# Side-chain swaps in a nanobody against a PadR-domain protein

The starting design was a 125-residue nanobody directed at a transcription regulator PadR N-terminal domain-containing protein from unclassified Candidatus Epulonipiscium.

Target: MNTQLLILQLLSKQDMYGYEMIEELKVKSGEAFDLKVGTLYPLLHKLEINGHVKSYERVTETNKVRKYYSLTPKGEKLLGIQKSDWKKYMTAVQKVLGSNIYE

Starting nanobody, numbered sequentially: QVQLVESGGGSVQAGGSLRLSCAASGRTFSDFYMAWFRQAPGKERENVAVISYYGLWTYYAESVKGRFTISRDNAKNTVYLQMNSLKPEDTAVYYCAAAEDGRYYYTDPRRYGYWGQGTQVTVSS

Here is the predicted structure of the unmutated complex.
Amino acid sequence: MNTQLLILQLLSKQDMYGYEMIEELKVKSGEAFDLKVGTLYPLLHKLEINGHVKSYERVTETNKVRKYYSLTPKGEKLLGIQKSDWKKYMTAVQKVLGSNIYE
Amino acid sequence: QVQLVESGGGSVQAGGSLRLSCAASGRTFSDFYMAWFRQAPGKERENVAVISYYGLWTYYAESVKGRFTISRDNAKNTVYLQMNSLKPEDTAVYYCAAAEDGRYYYTDPRRYGYWGQGTQVTVSS
């Protein structure tokens, strides 16, 4: 599972806090992905250090202070590259298999 | 630090098309979310469309979906609004806007720190 690609994709649509990303990924995948906090937060830290995301605090609608993450321009560029690479990979796999693997 | 200049406005009959352009100068254009807003007489300024740093994500107000297309050319530091199937209700001053961060509240004009002077679009019956 390419967790980085998936997190960048989620953040491309709106800023989110960590628990929100976990829930959204679970919902969108039909519960195929159950991302753990112990995997997510080290990834977010790495992405922030590398300049792909940045964090800020915001008060949620339930009046709680949460740490939100926002995709930077560098992060959106990385997302675009990773999506293109994934498409090339899937196309190559389909050619080797000789049929649409989603039938 | 960023200056925005709109062009391409004018008068057109209902059903016609116009293409608006917004040229940016100053800072690196790919650092900005770009948006189009419009304001009709007596109305509040409303968001029309938004485009992310490299165009991987776009948003359209419900009233313009399927008729308007936002795009950007980062090499030319320009954002565009292609407006097709224009209606008299589209008559307004159209503004280009730029913001550095945040996908929260992207339809709220207060999120945008840089604005153009506006270009008039008039659609007659």

All structures and binding changes here were predicted, not measured.

CDR2 wrapped around target Glu76, hydrogen-bonding to it through the Ser52 side chain and the backbone of residues 53–56. CDR3 reached across to target Asp15, Lys54, Arg58 and Tyr68. Each candidate carried swaps in the template, the best nanobody so far.

## 1. p.Tyr53Ser + p.Arg103Tyr

Tyr53 lay against target Thr72, Pro73 and Glu76. Arg103 salt-bridged that glutamate, hydrogen-bonded to the target's Ser12 backbone and touched its Gln14 and Leu71. With both swaps adopted, the nanobody was predicted to bind far more loosely. No reliable pose emerged, and either swap could have been responsible.

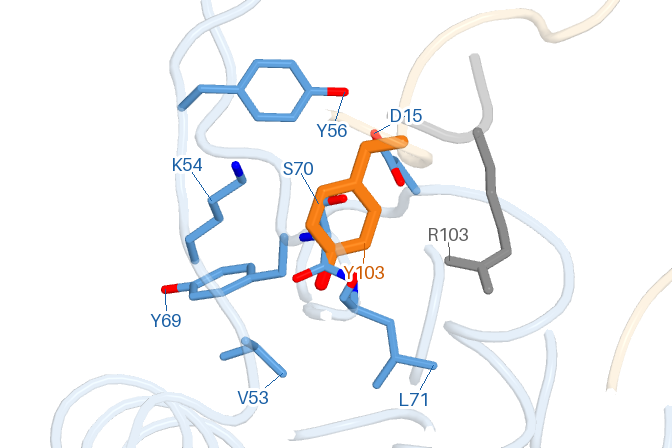
The p.Arg103Tyr swap overlaid on the earlier pose, with the old side chain gray, the new one orange and target residues, including Asp15, Tyr56 and Leu71, blue. Dashes in these pictures mark polar contacts in a single prediction; the description keeps to bonds found in a majority of the models.

## 2. p.Arg103Pro

Arg103, with its salt bridge to target Glu76, was now replaced alone. This hurt predicted binding badly and left no convincing pose. Proline restricts the backbone and lacks an amide hydrogen, so it may have distorted CDR3.

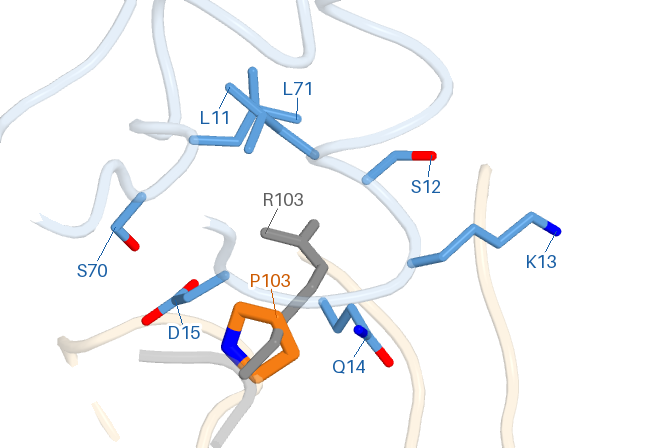
The p.Arg103Pro swap near target Ser12, Gln14 and Leu71.

## 3. p.Tyr53Ile

Tyr53 covered target Thr72, Pro73 and Glu76. By the model's reckoning, the isoleucine variant was a much weaker binder than the template. Its placement was uncertain, suggesting that a branched hydrophobe could not substitute for the flat ring.

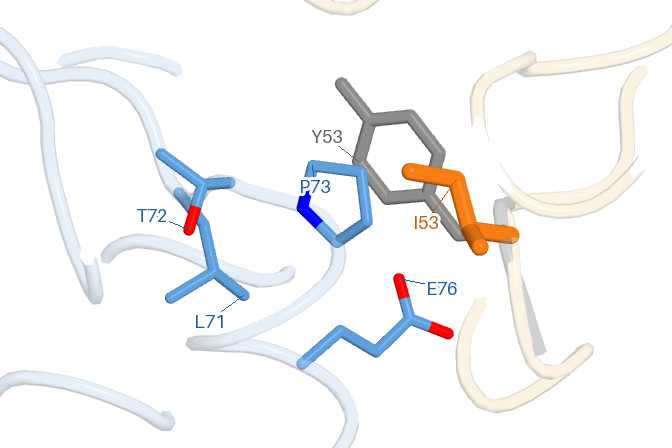
The p.Tyr53Ile swap overlaid on the earlier pose, beside target Thr72, Pro73 and Glu76.

## 4. p.Arg111Tyr

Arg111 had no persistent contact with the target. When tyrosine was introduced, the modelled complex was about as tight as before, and the template stayed. The new ring found no steady partner either, although binder Tyr105 stopped packing against target Arg58.

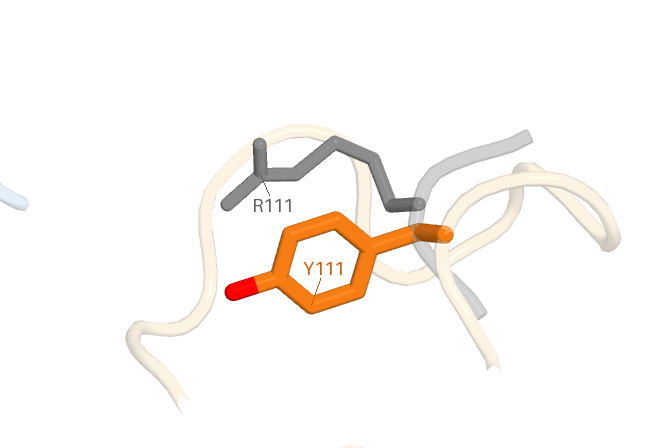
The p.Arg111Tyr swap, with no target residue close enough to draw.

## 5. p.Arg103Gln

Arg103 linked target Ser12, Gln14, Leu71 and Glu76. For the glutamine variant, predicted affinity held roughly steady, and the swap was not kept. The pose shifted: Gln103 lay against target Arg58 and made a backbone hydrogen bond to target Tyr56, while binder Tyr104 and Tyr105 lost contacts with Arg58. The arginine's salt bridge was apparently dispensable.

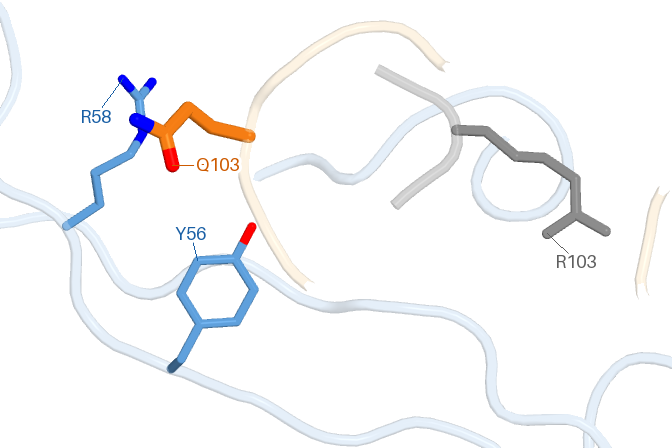
The p.Arg103Gln swap near target Tyr56 and Arg58, with the old binder overlaid on the new pose.

## 6. p.Tyr53Asn

Tyr53 rested on the target's Thr72–Pro73 stretch. With asparagine there, the nanobody was expected to bind far more loosely, and it could not be placed with confidence. A small polar side chain served no better than isoleucine, again pointing to the ring.

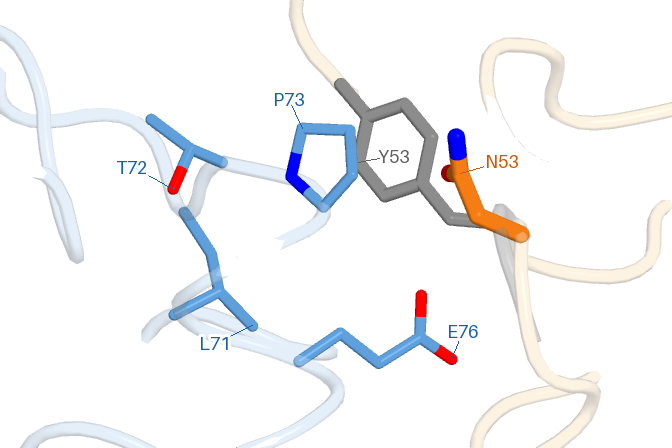
The p.Tyr53Asn swap beside target Thr72, Pro73 and Glu76.

## 7. p.Asp101Thr + p.Tyr104Leu

Asp101 salt-bridged target Lys54, while Tyr104 touched target Asp15, Arg58 and Tyr68 and hydrogen-bonded to the arginine. The pair helped predicted binding and became the template. Thr101 only grazed target Lys54 and Ser70, and Leu104 packed against target Asp15 and Arg58. These sparser contacts did not explain the gain, and neither swap was tested alone.

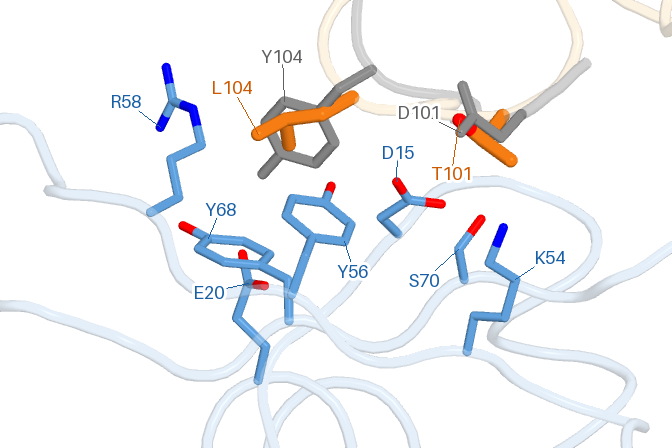
The p.Asp101Thr + p.Tyr104Leu swaps near target Asp15, Lys54, Arg58 and Ser70.

## 8. p.Ser52Asp + p.Trp57Ser

Ser52 hydrogen-bonded to target Glu76, and Trp57 leaned on target Ser12 and Lys13. The model judged this variant much weaker than the template and gave no dependable pose. Repulsion between aspartate and the glutamate, loss of the indole's packing, or both could account for it.

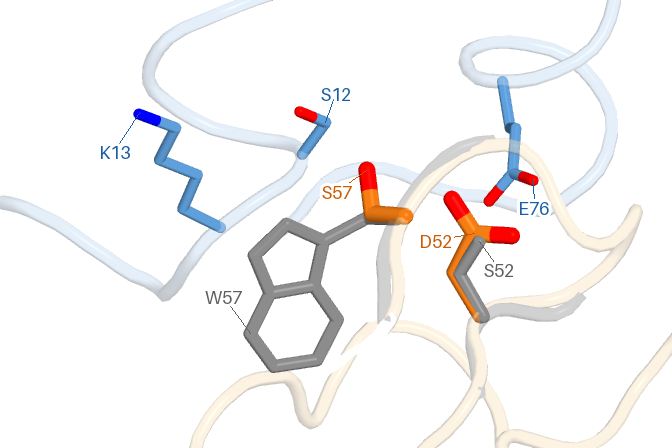
The p.Ser52Asp + p.Trp57Ser swaps overlaid on the earlier pose, near target Ser12, Lys13 and Glu76.

## 9. p.Leu56Val

Leu56 touched target Glu76 and Leu79, with a backbone hydrogen bond to the glutamate. When valine was introduced, the modelled complex was weaker. The same contacts survived, so the cause was unclear; branching close to the backbone may have suited this turn poorly.

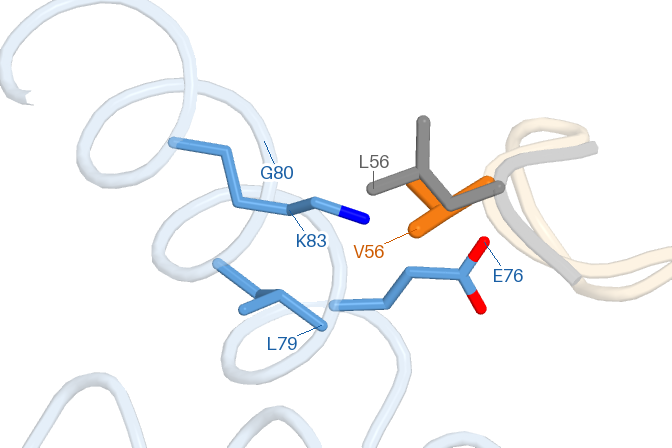
The p.Leu56Val swap beside target Glu76 and Leu79.

## 10. p.Tyr106Lys + p.Arg111Tyr

Tyr106 only brushed target Lys13, and Arg111 still had no steady partner. Predicted affinity improved, and both swaps entered the template. Lys106 salt-bridged target Asp15, and Tyr111 hydrogen-bonded to target Arg58. Binder Thr101 settled onto target Lys54, Ser70 and Thr72, while binder Arg103 left target Ser12 and Gln14. The new charge pair was a plausible contributor, but Tyr111, though neutral on an earlier template, may also have helped.

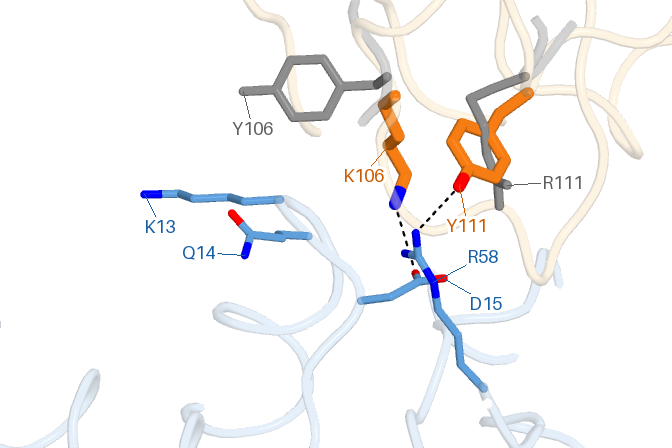
The p.Tyr106Lys + p.Arg111Tyr swaps near target Lys13, Asp15 and Arg58.

## 11. p.Arg103Ala

By now Arg103 only skimmed target Asp15 and Tyr56. With alanine there, the nanobody was predicted to bind more tightly, and this became the template. Ala103 made the same marginal contacts. Trimming a long, underused side chain perhaps eased the loop's fit without imposing proline's backbone constraint.

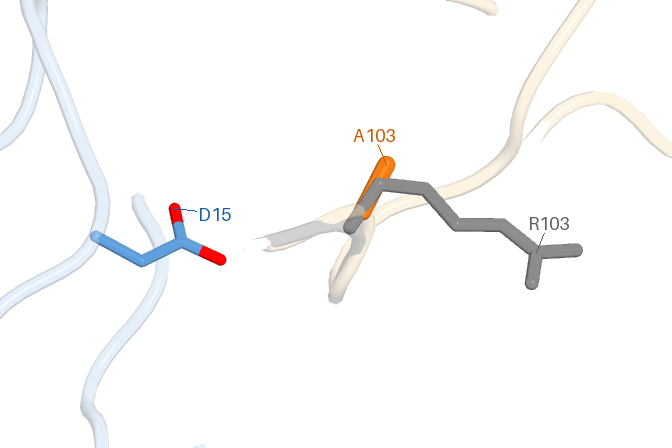
The p.Arg103Ala swap near target Asp15.

## 12. p.Ser52Gly + p.Arg110Lys

Ser52 hydrogen-bonded to target Glu76, whereas Arg110 made no lasting target contact. Together the swaps hurt predicted binding severely. Gly52 scarcely reached the glutamate, and Lys110 sat near the like-charged target Arg58. Either could have outweighed binder Trp57's added packing on target Ser12.

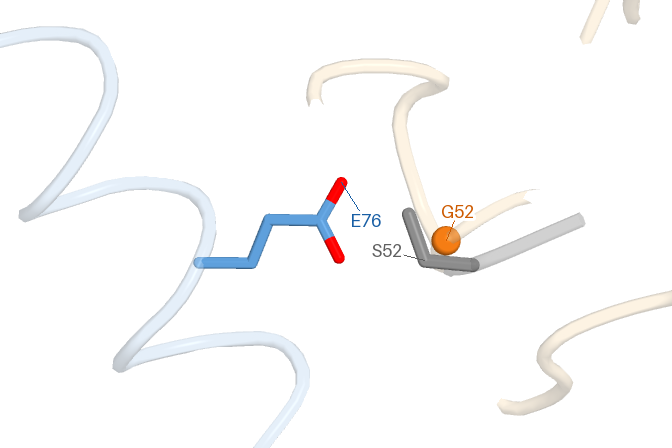
The p.Ser52Gly swap beside target Glu76.

## 13. p.Tyr33Pro + p.Gly102Ser

Tyr33, in CDR1, hydrogen-bonded to the target's Ser12 backbone, and Gly102's backbone bonded to target Ser70. By the model's reckoning, this was a far weaker binder, with no settled pose. Proline removed the hydroxyl and serine may have crowded a close approach, but their effects could not be separated.

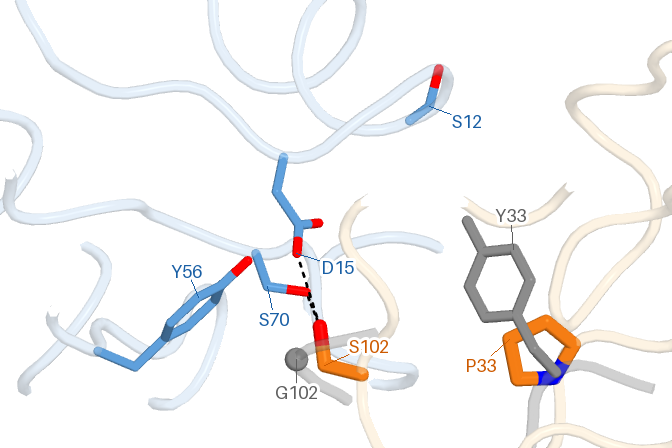
The p.Tyr33Pro + p.Gly102Ser swaps near target Ser12 and Ser70.

## 14. p.Tyr54Val + p.Leu104Met

Tyr54 packed against target Pro73, Glu76 and Lys77, and Leu104 now rested on target Tyr68. With both replaced, the modelled complex was much weaker. Val54 kept the backbone bond to Glu76 but lost Pro73, while Met104 touched target Arg58 and Tyr68. Lost ring-on-proline packing was a plausible, unisolated cause.

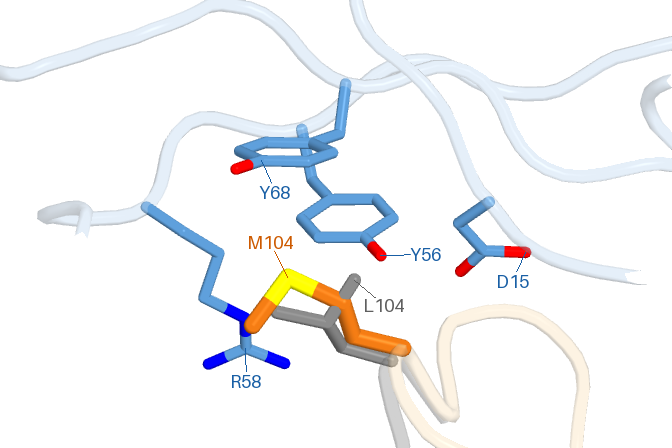
The p.Leu104Met swap near target Arg58 and Tyr68.

## 15. p.Ser52Gly + p.Leu104Arg

Ser52 engaged target Glu76, and Leu104 target Tyr68. Predicted affinity declined for this pair. Arg104 kept the Tyr68 contact, bonded to the target's Asp15 backbone and salt-bridged its Glu20. Binder Trp57 moved from target Lys13 to Ser12 and Glu76. These additions possibly failed to repay the hydrogen bond lost with serine.

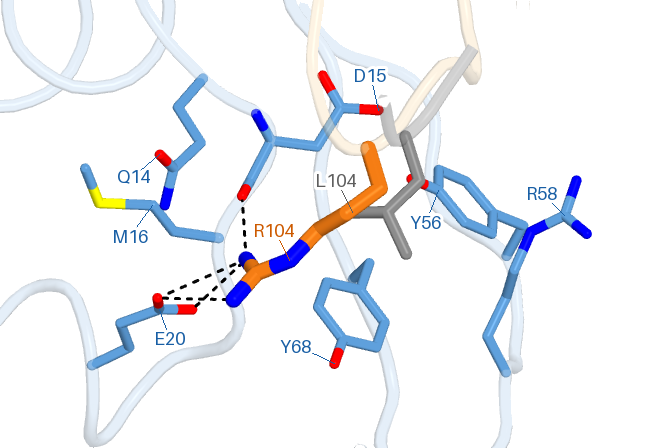
The p.Leu104Arg swap near target Asp15, Glu20 and Tyr68.

## 16. p.Tyr53Arg + p.Gly102Lys

Tyr53, still against target Thr72, Pro73 and Glu76, now also hydrogen-bonded to the target's Leu71 backbone. Gly102 bonded to target Ser70. With both swaps, the nanobody was predicted to bind far more loosely, and no credible pose remained. Losing the ring fitted earlier results, though lysine may also have crowded CDR3.

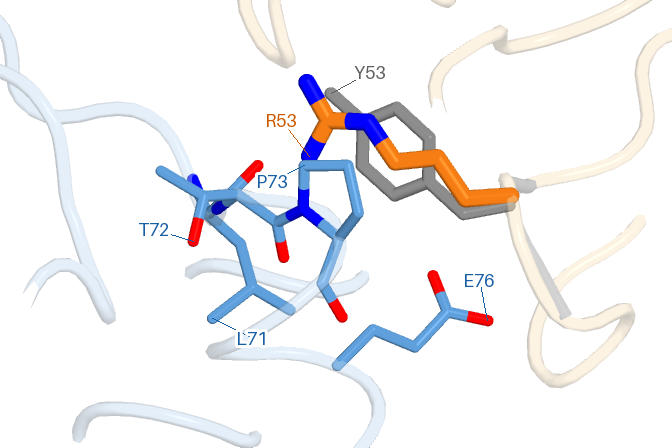
The p.Tyr53Arg swap overlaid on the earlier pose, beside target Leu71, Thr72, Pro73 and Glu76.

## The best design and what the target wanted

Candidate 11 was best overall, carrying p.Asp101Thr + p.Arg103Ala + p.Tyr104Leu + p.Tyr106Lys + p.Arg111Tyr. It was predicted to bind far better than the start, with moderate confidence in the interface.

Final nanobody: QVQLVESGGGSVQAGGSLRLSCAASGRTFSDFYMAWFRQAPGKERENVAVISYYGLWTYYAESVKGRFTISRDNAKNTVYLQMNSLKPEDTAVYYCAAAETGALYKTDPRYYGYWGQGTQVTVSS

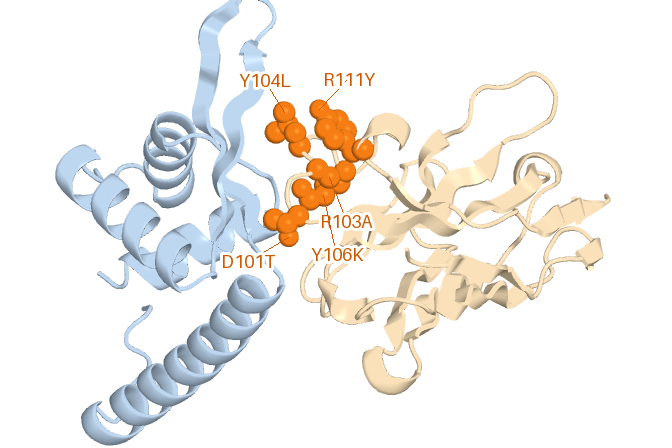
The final complex, with the target pale blue, the binder pale orange and changed side chains as orange spheres.

The predictions favored an intact CDR2 around target Glu76: tyrosine at binder position 53 and leucine over valine at 56. Evidence from paired swaps also supported the Ser52 hydroxyl, aromatic Tyr54 and Trp57, and the hydrogen bonds from Tyr33 and Gly102.

In CDR3, they favored a small Ala103, alongside Thr101 against target Lys54, Ser70 and Thr72, hydrophobic Leu104 on target Tyr68, and positive Lys106 opposite target Asp15, though those three were never isolated. Tyr111 kept no steady contact in the final model. The predictions argued against replacing binder Tyr53 or putting proline at 103 and, less firmly, against an acid beside target Glu76 or any side chain at binder position 102.